Mutational analysis of a minibinder against a HicB family antitoxin

The target was a type II toxin-antitoxin system HicB family antitoxin from Desulfovibrionaceae.

Target sequence: MLYYFSVFTPVMEGGYAITFPDIPEALSQGETLQECLENAEDILSIAVEEYAAARRELPSACSLEQAKSHAAAMQAESGAVGESFIQLVQAPGVDTTPVRINISLPKCVLENIDRKARALGVNRSRFLADAAMRCA

Starting binder sequence: LSFLFRHMSRDSLEFAFRLIRRQIERKGSSGLMSLPEFEEIEEEFEELEEEYFGSDDRRRRRRRR

Here is the predicted structure of the unmutated complex.
């Protein structure tokens, strides 16, 4: 249900730089427009997950005028070699609503999990979620 | 792609690097730079940040004669 504008800017190295006016941290690249669409959707889904994990609210989608201003700025950069264009990208059905679960673990395993979470400065739930996402 | 990073705040830059790393690790080199190439960019920006944030202690790093 989340939509954001993305801007594809052809670059000197070849291919395109992928930026999002509303999410400055969502940066990617692609060699073809098809790869750009796929990678834009992918980086947006990563951004949704990381913002949720960091407890940061996602910005509201900007106006088309703001997206055009961003595209003009990208096109004007010294590394850009052609016209930027704007694409509307939907975050694929990522539901970040927290769900409570009950699990049973051997006490020694739980103590190890908590020790590792503490070393990383995150709570148990964040540690478990991060670990499961890496295991994929 | 270095021009994308020039205008970002330090906190945003660190967050952006995390997102990029996750995508590279998940998709490989499907139109993306390699992980070693990305790590070189990341290290370059970290070195600039350390120099800017250098403490007074680091300014006097050689006191031995």
């Amino acid at each position: 249900m989340l939509y954001y504008f993305s801007v594809f800017t052809p670059v000197m190295e070849g291919g395109y730089a992928i930026t999002f006016p509303d999410i400055p941290e969502a940066l990617s690249q692609g060699e073809t427009l098809q790869e750009c669409l796929e990678n834009a959707e992918d980086i947006l889904s990563i951004a949704v997950e990381e913002y949720a994990a960091a407890r940061r609210e996602l910005p509201s989608a900007c106006s088309l005028e703001q997206a055009k201003s961003h595209a003009a700025a990208m096109q004007a950069e010294s590394g850009a070699v052609g016209e930027s264009f704007i694409q509307l990208v939907q975050a694929p059905g990522v539901d970040t609503t927290p769900v409570r679960i009950n699990i049973s673990l051997p006490k020694c395993v739980l103590e190890n999990i908590d020790r590792k979470a503490r070393a990383l400065g995150v709570n148990r739930s964040r540690f478990l979620a991060d670990a499961a996402m890496r295991c994929a | 792609l270095s021009f994308l990073f020039r205008h970002m705040s330090r906190d945003s830059l660190e967050f952006a690097f995390r997102l990029i790393r996750r995508q590279i690790e998940r998709k490989g080199s499907s139109g993306l730079m390699s992980l070693p190439e990305f790590e070189e960019i990341e290290e370059e920006f970290e070195e600039l940040e350390e120099e800017y944030f250098g403490s007074d202690d680091r300014r006097r790093r050689r006191r031995r004669r």

All structures and binding effects here are model predictions, and experiments might show otherwise.

The first mutant, L1S/F15L, was predicted to strengthen binding and became the working design. In the binder's N-terminal loop, serine gave up the packing of L1 on target A17 and Q29 and its backbone hydrogen bond to E13. In the helix, leucine retained the contacts of F15 with target E25, E50 and Y51, losing only R56. An aromatic ring thus seemed unnecessary there, although the contacts did not explain the gain.

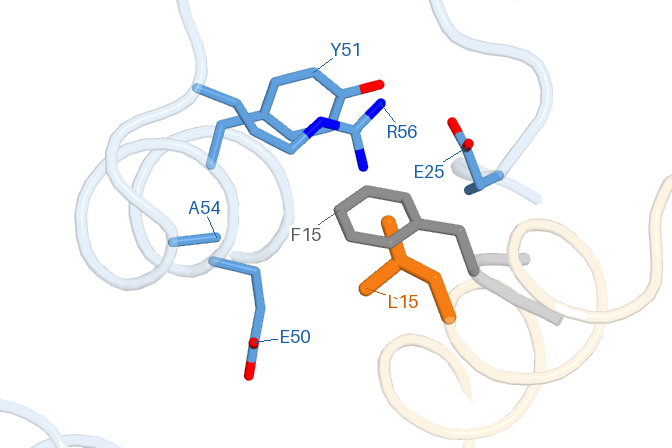
F15L near target E25, E50, Y51 and R56, with the old side chain in gray, the new in orange and target residues in blue. Throughout, dashed lines are the polar contacts of just the one model drawn; the text follows the consensus of the predictions, so the two can differ.

Predicted affinity fell with S12G/R18K/R26L/R65G, which was set aside. Along the binder's helix, glycine removed the hydrogen bond from S12 to target E25, and leucine removed the salt bridge from R26 to target D42. Lysine at 18 still paired with target E50, and position 65 made no lasting contact. The binder shifted, and the lost polar bonds offered a plausible reason for the decline.

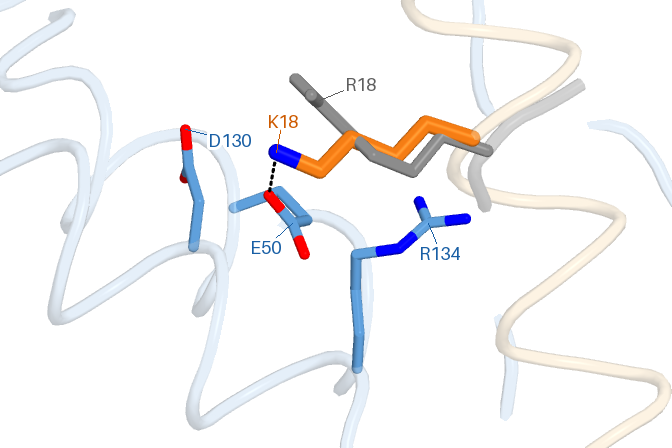
R18K near target E50, D130 and R134.

F3L/L4P/M8L/I20M was predicted to be strongly beneficial and became the working design. The binder settled into a new position. In its N-terminal loop, residue 3 moved from target V11, M74, E77 and G79 to the strand residues A17 and Q29, residue 4 exchanged A17 for T19 while keeping L27, and residue 8 moved from E25 to P24. Binder S2 and H7 gained hydrogen bonds to target E13 and E77, respectively, whereas M20 in the helix only grazed the surface. Proline may have stiffened the loop in a favorable shape, but no mutation could be credited alone.

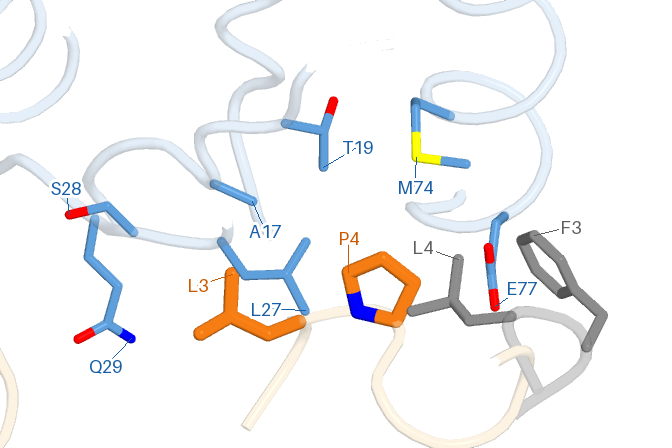
F3L/L4P near target A17, T19, L27 and Q29, with the old binder laid onto the new pose.

S2G/L32K was predicted to weaken binding and was not kept. Glycine lacked the side chain with which S2 had packed on target V11, and the hydrogen bond to E13 disappeared. Beyond the binder's helix, lysine lost the contact of L32 with target Q29, so both flanking loops gave up some hold on the target.

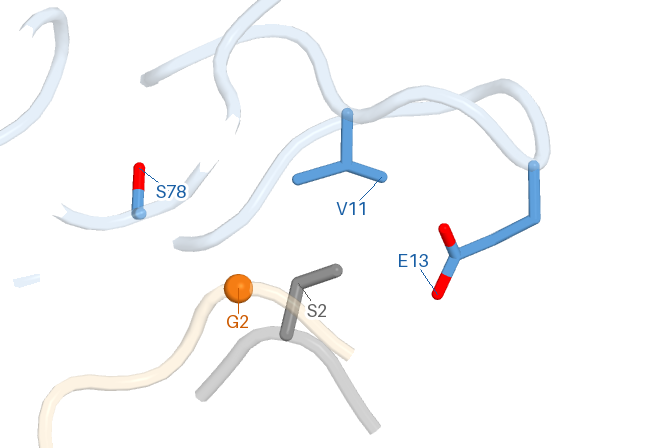
S2G near target V11, E13 and S78.

For S12Q/K27F, predicted affinity dropped sharply, and the working design stood. Glutamine still touched target E25 but lacked serine's hydrogen bond. K27, in the helix, had lain against target N39 and D42, a polar patch suited to lysine, whereas phenylalanine only brushed N39. The binder's following loop also lost backbone hydrogen bonds to target N39 and Q29.

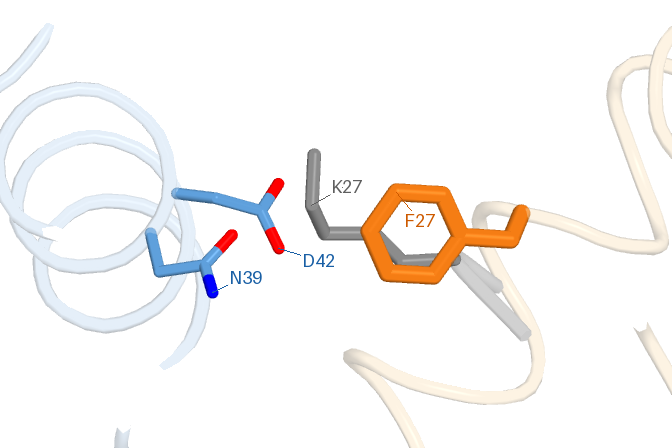
K27F near target N39 and D42.

The combination S2G/S12Q was predicted to be deleterious and was discarded. Both serines lost their hydrogen bonds, to target E13 and E25 respectively. The penalty was smaller than for S12Q/K27F, suggesting that K27F had contributed to that larger fall.

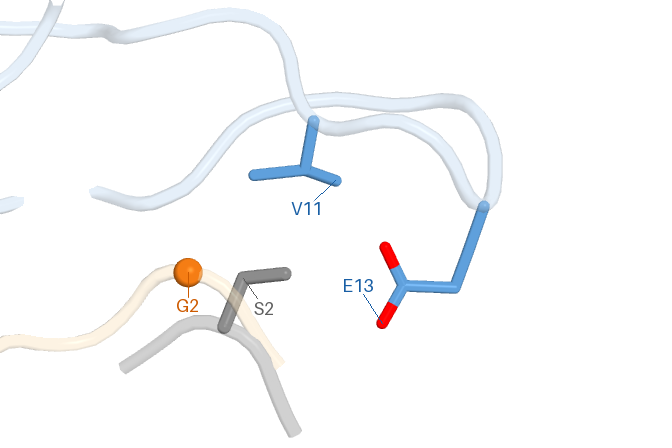
S2G near target V11 and E13.

R6N/E25D was predicted to weaken binding greatly and was rejected. Binder R6, in the loop, had scarcely reached target E77, and binder E25, in the helix, had no steady partner, so direct contacts explained little. Aspartate favors helices less than glutamate does, and the lost positive charge may have mattered near an acidic surface.

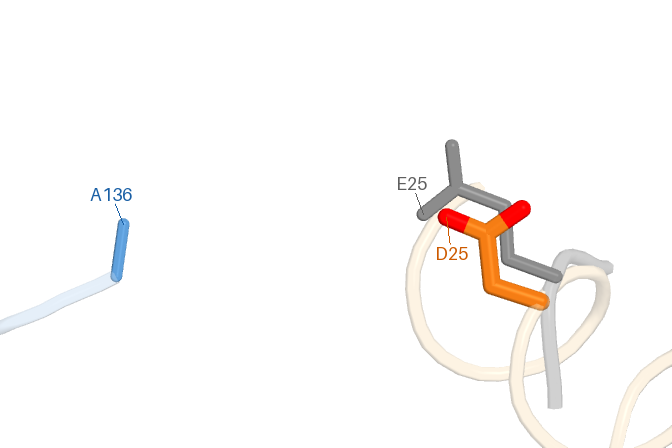
Binder mutation E25D near target A136.

L3I/S12G/M20E/E25D was predicted to be very harmful and was not adopted. No reliable binding mode emerged, so new contacts could not be assessed. Glycine and aspartate may have destabilized the binder's helix, while isoleucine changed the shape of the side chain that had rested on target A17 and Q29.

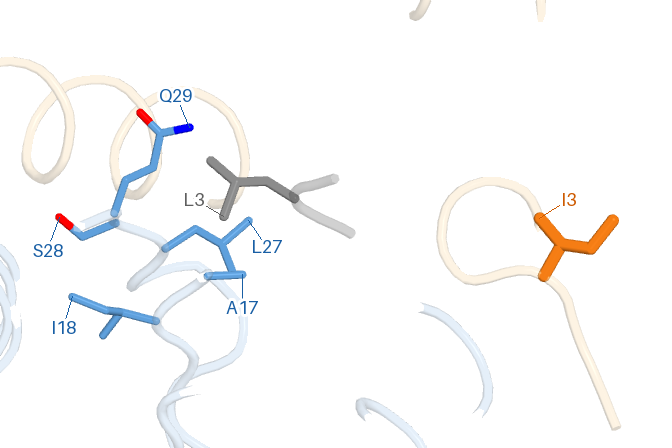
L3I near target A17, L27 and Q29, with the mutant laid onto the earlier design's pose.

A large loss of affinity was predicted for S12E/L19M/Q23N/K27F, which was also dropped. All four sites lay in the helix. Glutamate at 12 replaced a hydrogen bond to target E25 with likely charge repulsion. The shorter asparagine at 23 kept its bonds to target S28 and D42 but lost the one to the N39 backbone. Methionine at 19 added target A26 and I43 to leucine's contacts, and F27 touched N39 and D42, yet this packing evidently did not compensate.

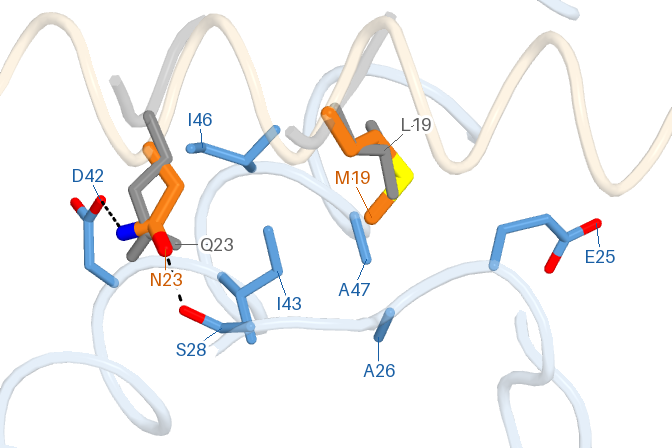
L19M/Q23N near target E25, A26, S28, D42, I43 and I46.

A16K/E25D was predicted to be strongly deleterious, leaving the working design unchanged. Lysine, like alanine, packed against target E25, but formed no salt bridge. The binder shifted, and its S2 and L3 lost contacts with target V11, E13 and A17. Either bulk at helix position 16 or the aspartate at binder position 25 could have been responsible.

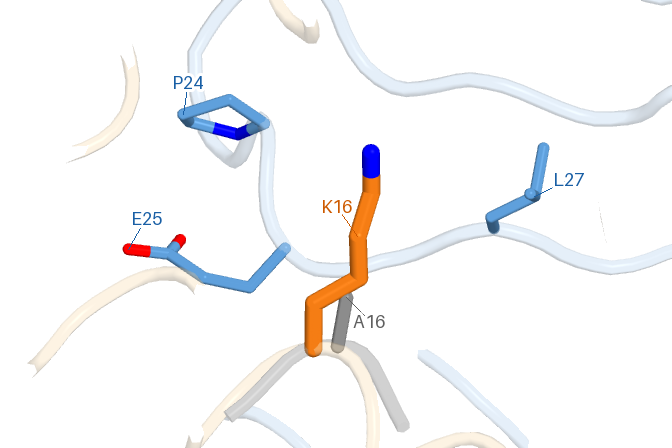
A16K near target P24, E25 and L27.

With L3S/F5Q, predicted affinity fell steeply, and neither mutation was retained. L3 had covered target A17 and Q29, and F5 had rested on target L27, but neither polar replacement made a lasting contact. Neighboring S2 and P4 lost contacts too, suggesting that hydrophobic side chains held this loop against the target's strands.

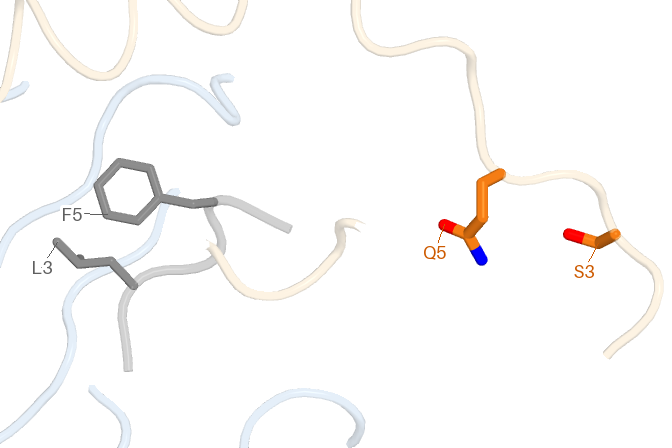
L3S/F5Q with the old binder laid onto the new pose and no target residue close enough to be drawn.

The mutant L3E/R6A/A16L/E25N was predicted to weaken binding severely and was set aside. Glutamate at 3 left target A17 and Q29, and the binder shifted, losing loop contacts with target V11, E13 and T19. Leucine at 16 reached target L27 as well as E25, while positions 6 and 25 remained largely out of contact. A charged residue seemed a poor substitute for L3, though it was not tested alone.

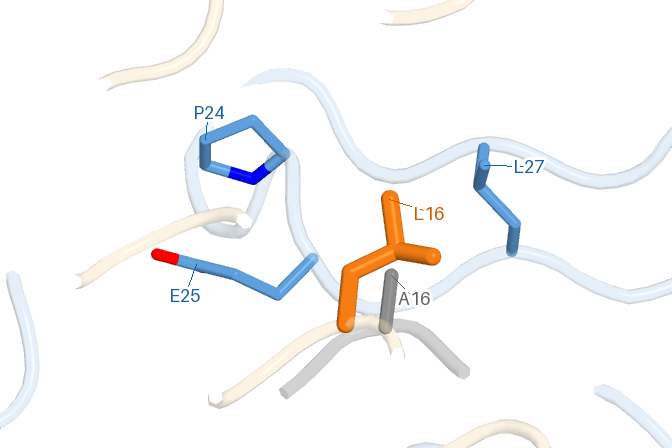
A16L near target P24, E25 and L27.

S1R/L3F/R18L/R21E was predicted to be highly harmful and was not carried forward. In the helix, R18 had formed a salt bridge with target E50 and hydrogen bonds to the backbone of M133 and R134. Leucine, unable to make these bonds, merely packed on E50. Phenylalanine at 3 lay on target L27 and S28 instead of A17 and Q29, and the new residues at 1 and 21 had no steady partners.

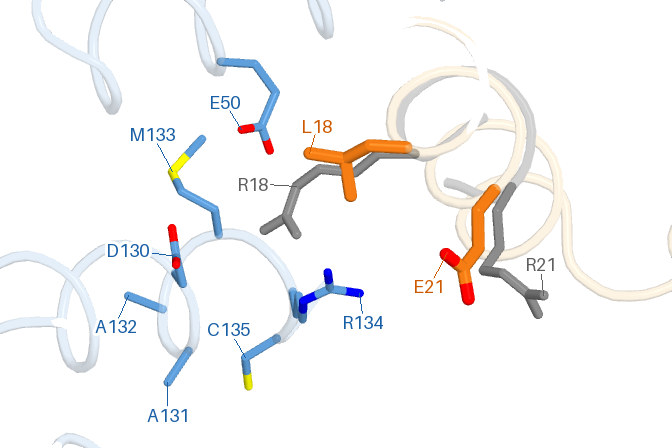
R18L/R21E near target E50, M133 and R134.

Predicted affinity declined markedly for S2G/R18P, and the working design was retained. Proline lost every contact of R18 and, lacking a backbone NH, probably disturbed the helix. The binder moved, with G2 only skimming target E13. Since other S2G mutants had suffered less, R18P was the likelier source of the extra penalty.

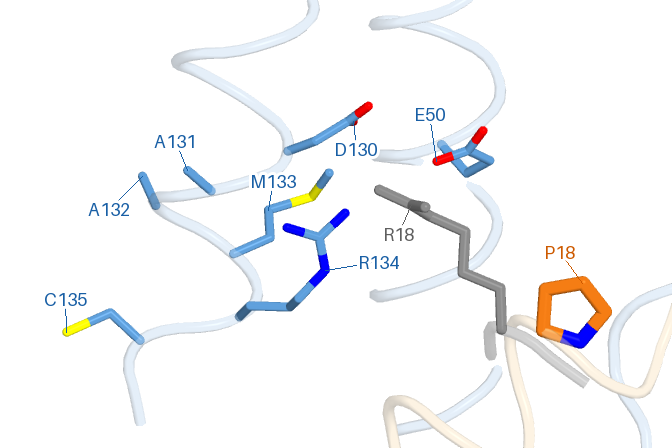
R18P near target E50, M133 and R134.

L3V/A16Q/M20K/L32F was predicted to weaken binding substantially and was discarded. Valine at 3 touched target E77 instead of A17 and Q29, and the surrounding loop lost its hold on target V11, E13 and T19. Glutamine at 16 gained a hydrogen bond to the target P24 backbone, K20 stayed peripheral, and F32 preserved the contact with target Q29. The disturbed loop apparently outweighed the new bond.

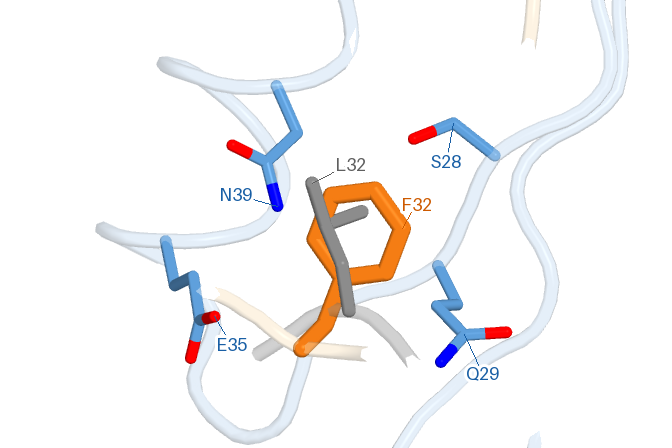
L32F near target S28, Q29, E35 and N39.

H7D/L15I/R18Q/M33I was predicted to be very deleterious and was rejected. Aspartate at loop position 7 replaced a hydrogen bond to target E77 with a like charge close by. In the helix, isoleucine at 15 lost target E50 and Y51, and neutral glutamine at 18 lost arginine's salt bridge and hydrogen bonds. The binder shifted, and the backbone bond from residue 33 to target Q29 also disappeared, leaving several possible causes.

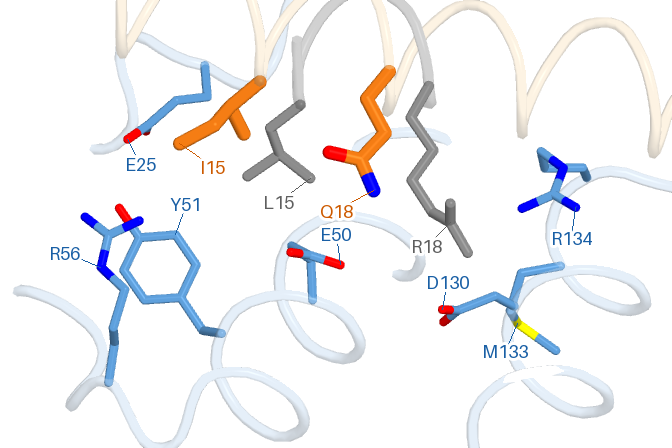
R18Q/L15I near target E25, E50, Y51, M133 and R134.

For P4T/H7R, the prediction was weaker binding, and the mutant was not kept. Threonine lost proline's packing on target T19 and scarcely met L27. Arginine, despite its complementary charge, did not reproduce histidine's hydrogen bond to target E77, suggesting that geometry mattered as well as charge in this loop.

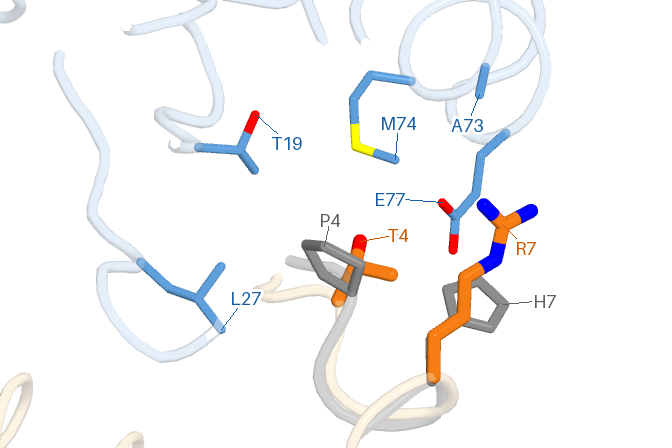
P4T/H7R near target T19, L27, M74 and E77.

S2Y/P4I was predicted to be harmful and was not adopted. Tyrosine made neither of serine's contacts with target V11 and E13. Isoleucine still packed on target T19 and L27, but binder L3 came away from A17 and Q29. Hydrophobicity at position 4 thus seemed insufficient to keep the loop seated, at least alongside S2Y.

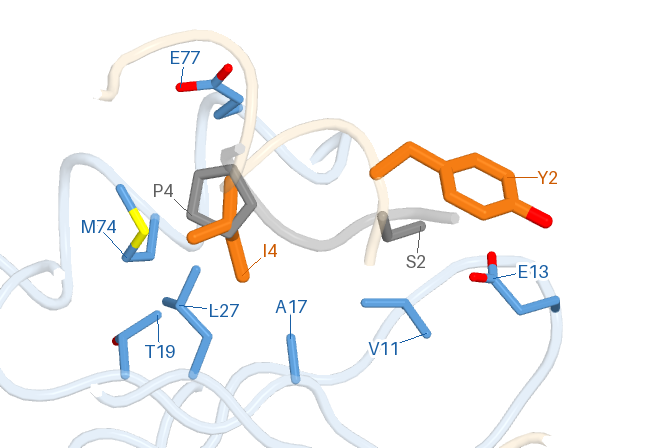
P4I/S2Y near target V11, E13, T19 and L27.

The best design overall therefore carried L1S/F3L/L4P/M8L/F15L/I20M. It had a confidently modelled interface and was predicted to bind far more strongly than the starting binder.

Final binder sequence: SSLPFRHLSRDSLELAFRLMRRQIERKGSSGLMSLPEFEEIEEEFEELEEEYFGSDDRRRRRRRR

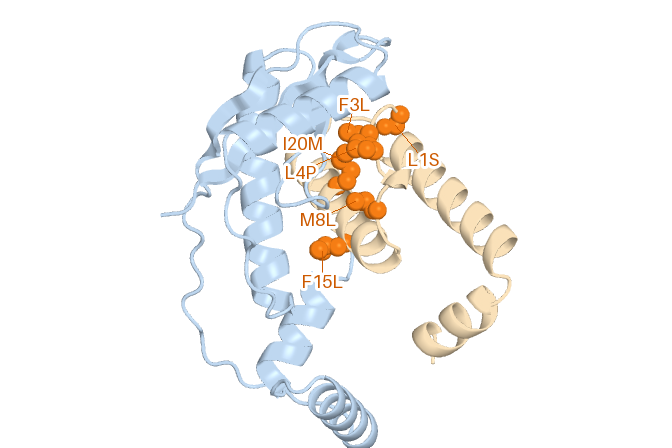
The final complex, with the target in pale blue, the binder in pale orange and side chains that differ from the start as orange spheres.

Although mutations were only tested in groups, the predictions favored a binder with a hydrophobic loop on the target's strands and a helix on its acidic surface. In the loop, they favored leucine at 3 against target A17 and Q29, proline at 4 against T19 and L27, and phenylalanine at 5 against L27, flanked by hydrogen bonds from serine at 2 to E13 and histidine at 7 to E77. In the helix, they favored small residues at 12 and 16 beside target E25, with serine supplying a hydrogen bond, and leucines at 15 and 19 against target Y51, I46 and A47. Glutamine at 23 bonded to target S28, N39 and D42, while arginines at 18, 22 and 26 and lysine at 27 complemented target E50, E49 and D42.

The predictions argued against polar or differently shaped replacements for L3, acidic residues facing target E25 or E77, and loss of the basic side chains at 18, 26 and 27. They also disfavored mutants that put poor helix formers into the helix, even at binder position 25, which made no steady contact with the target.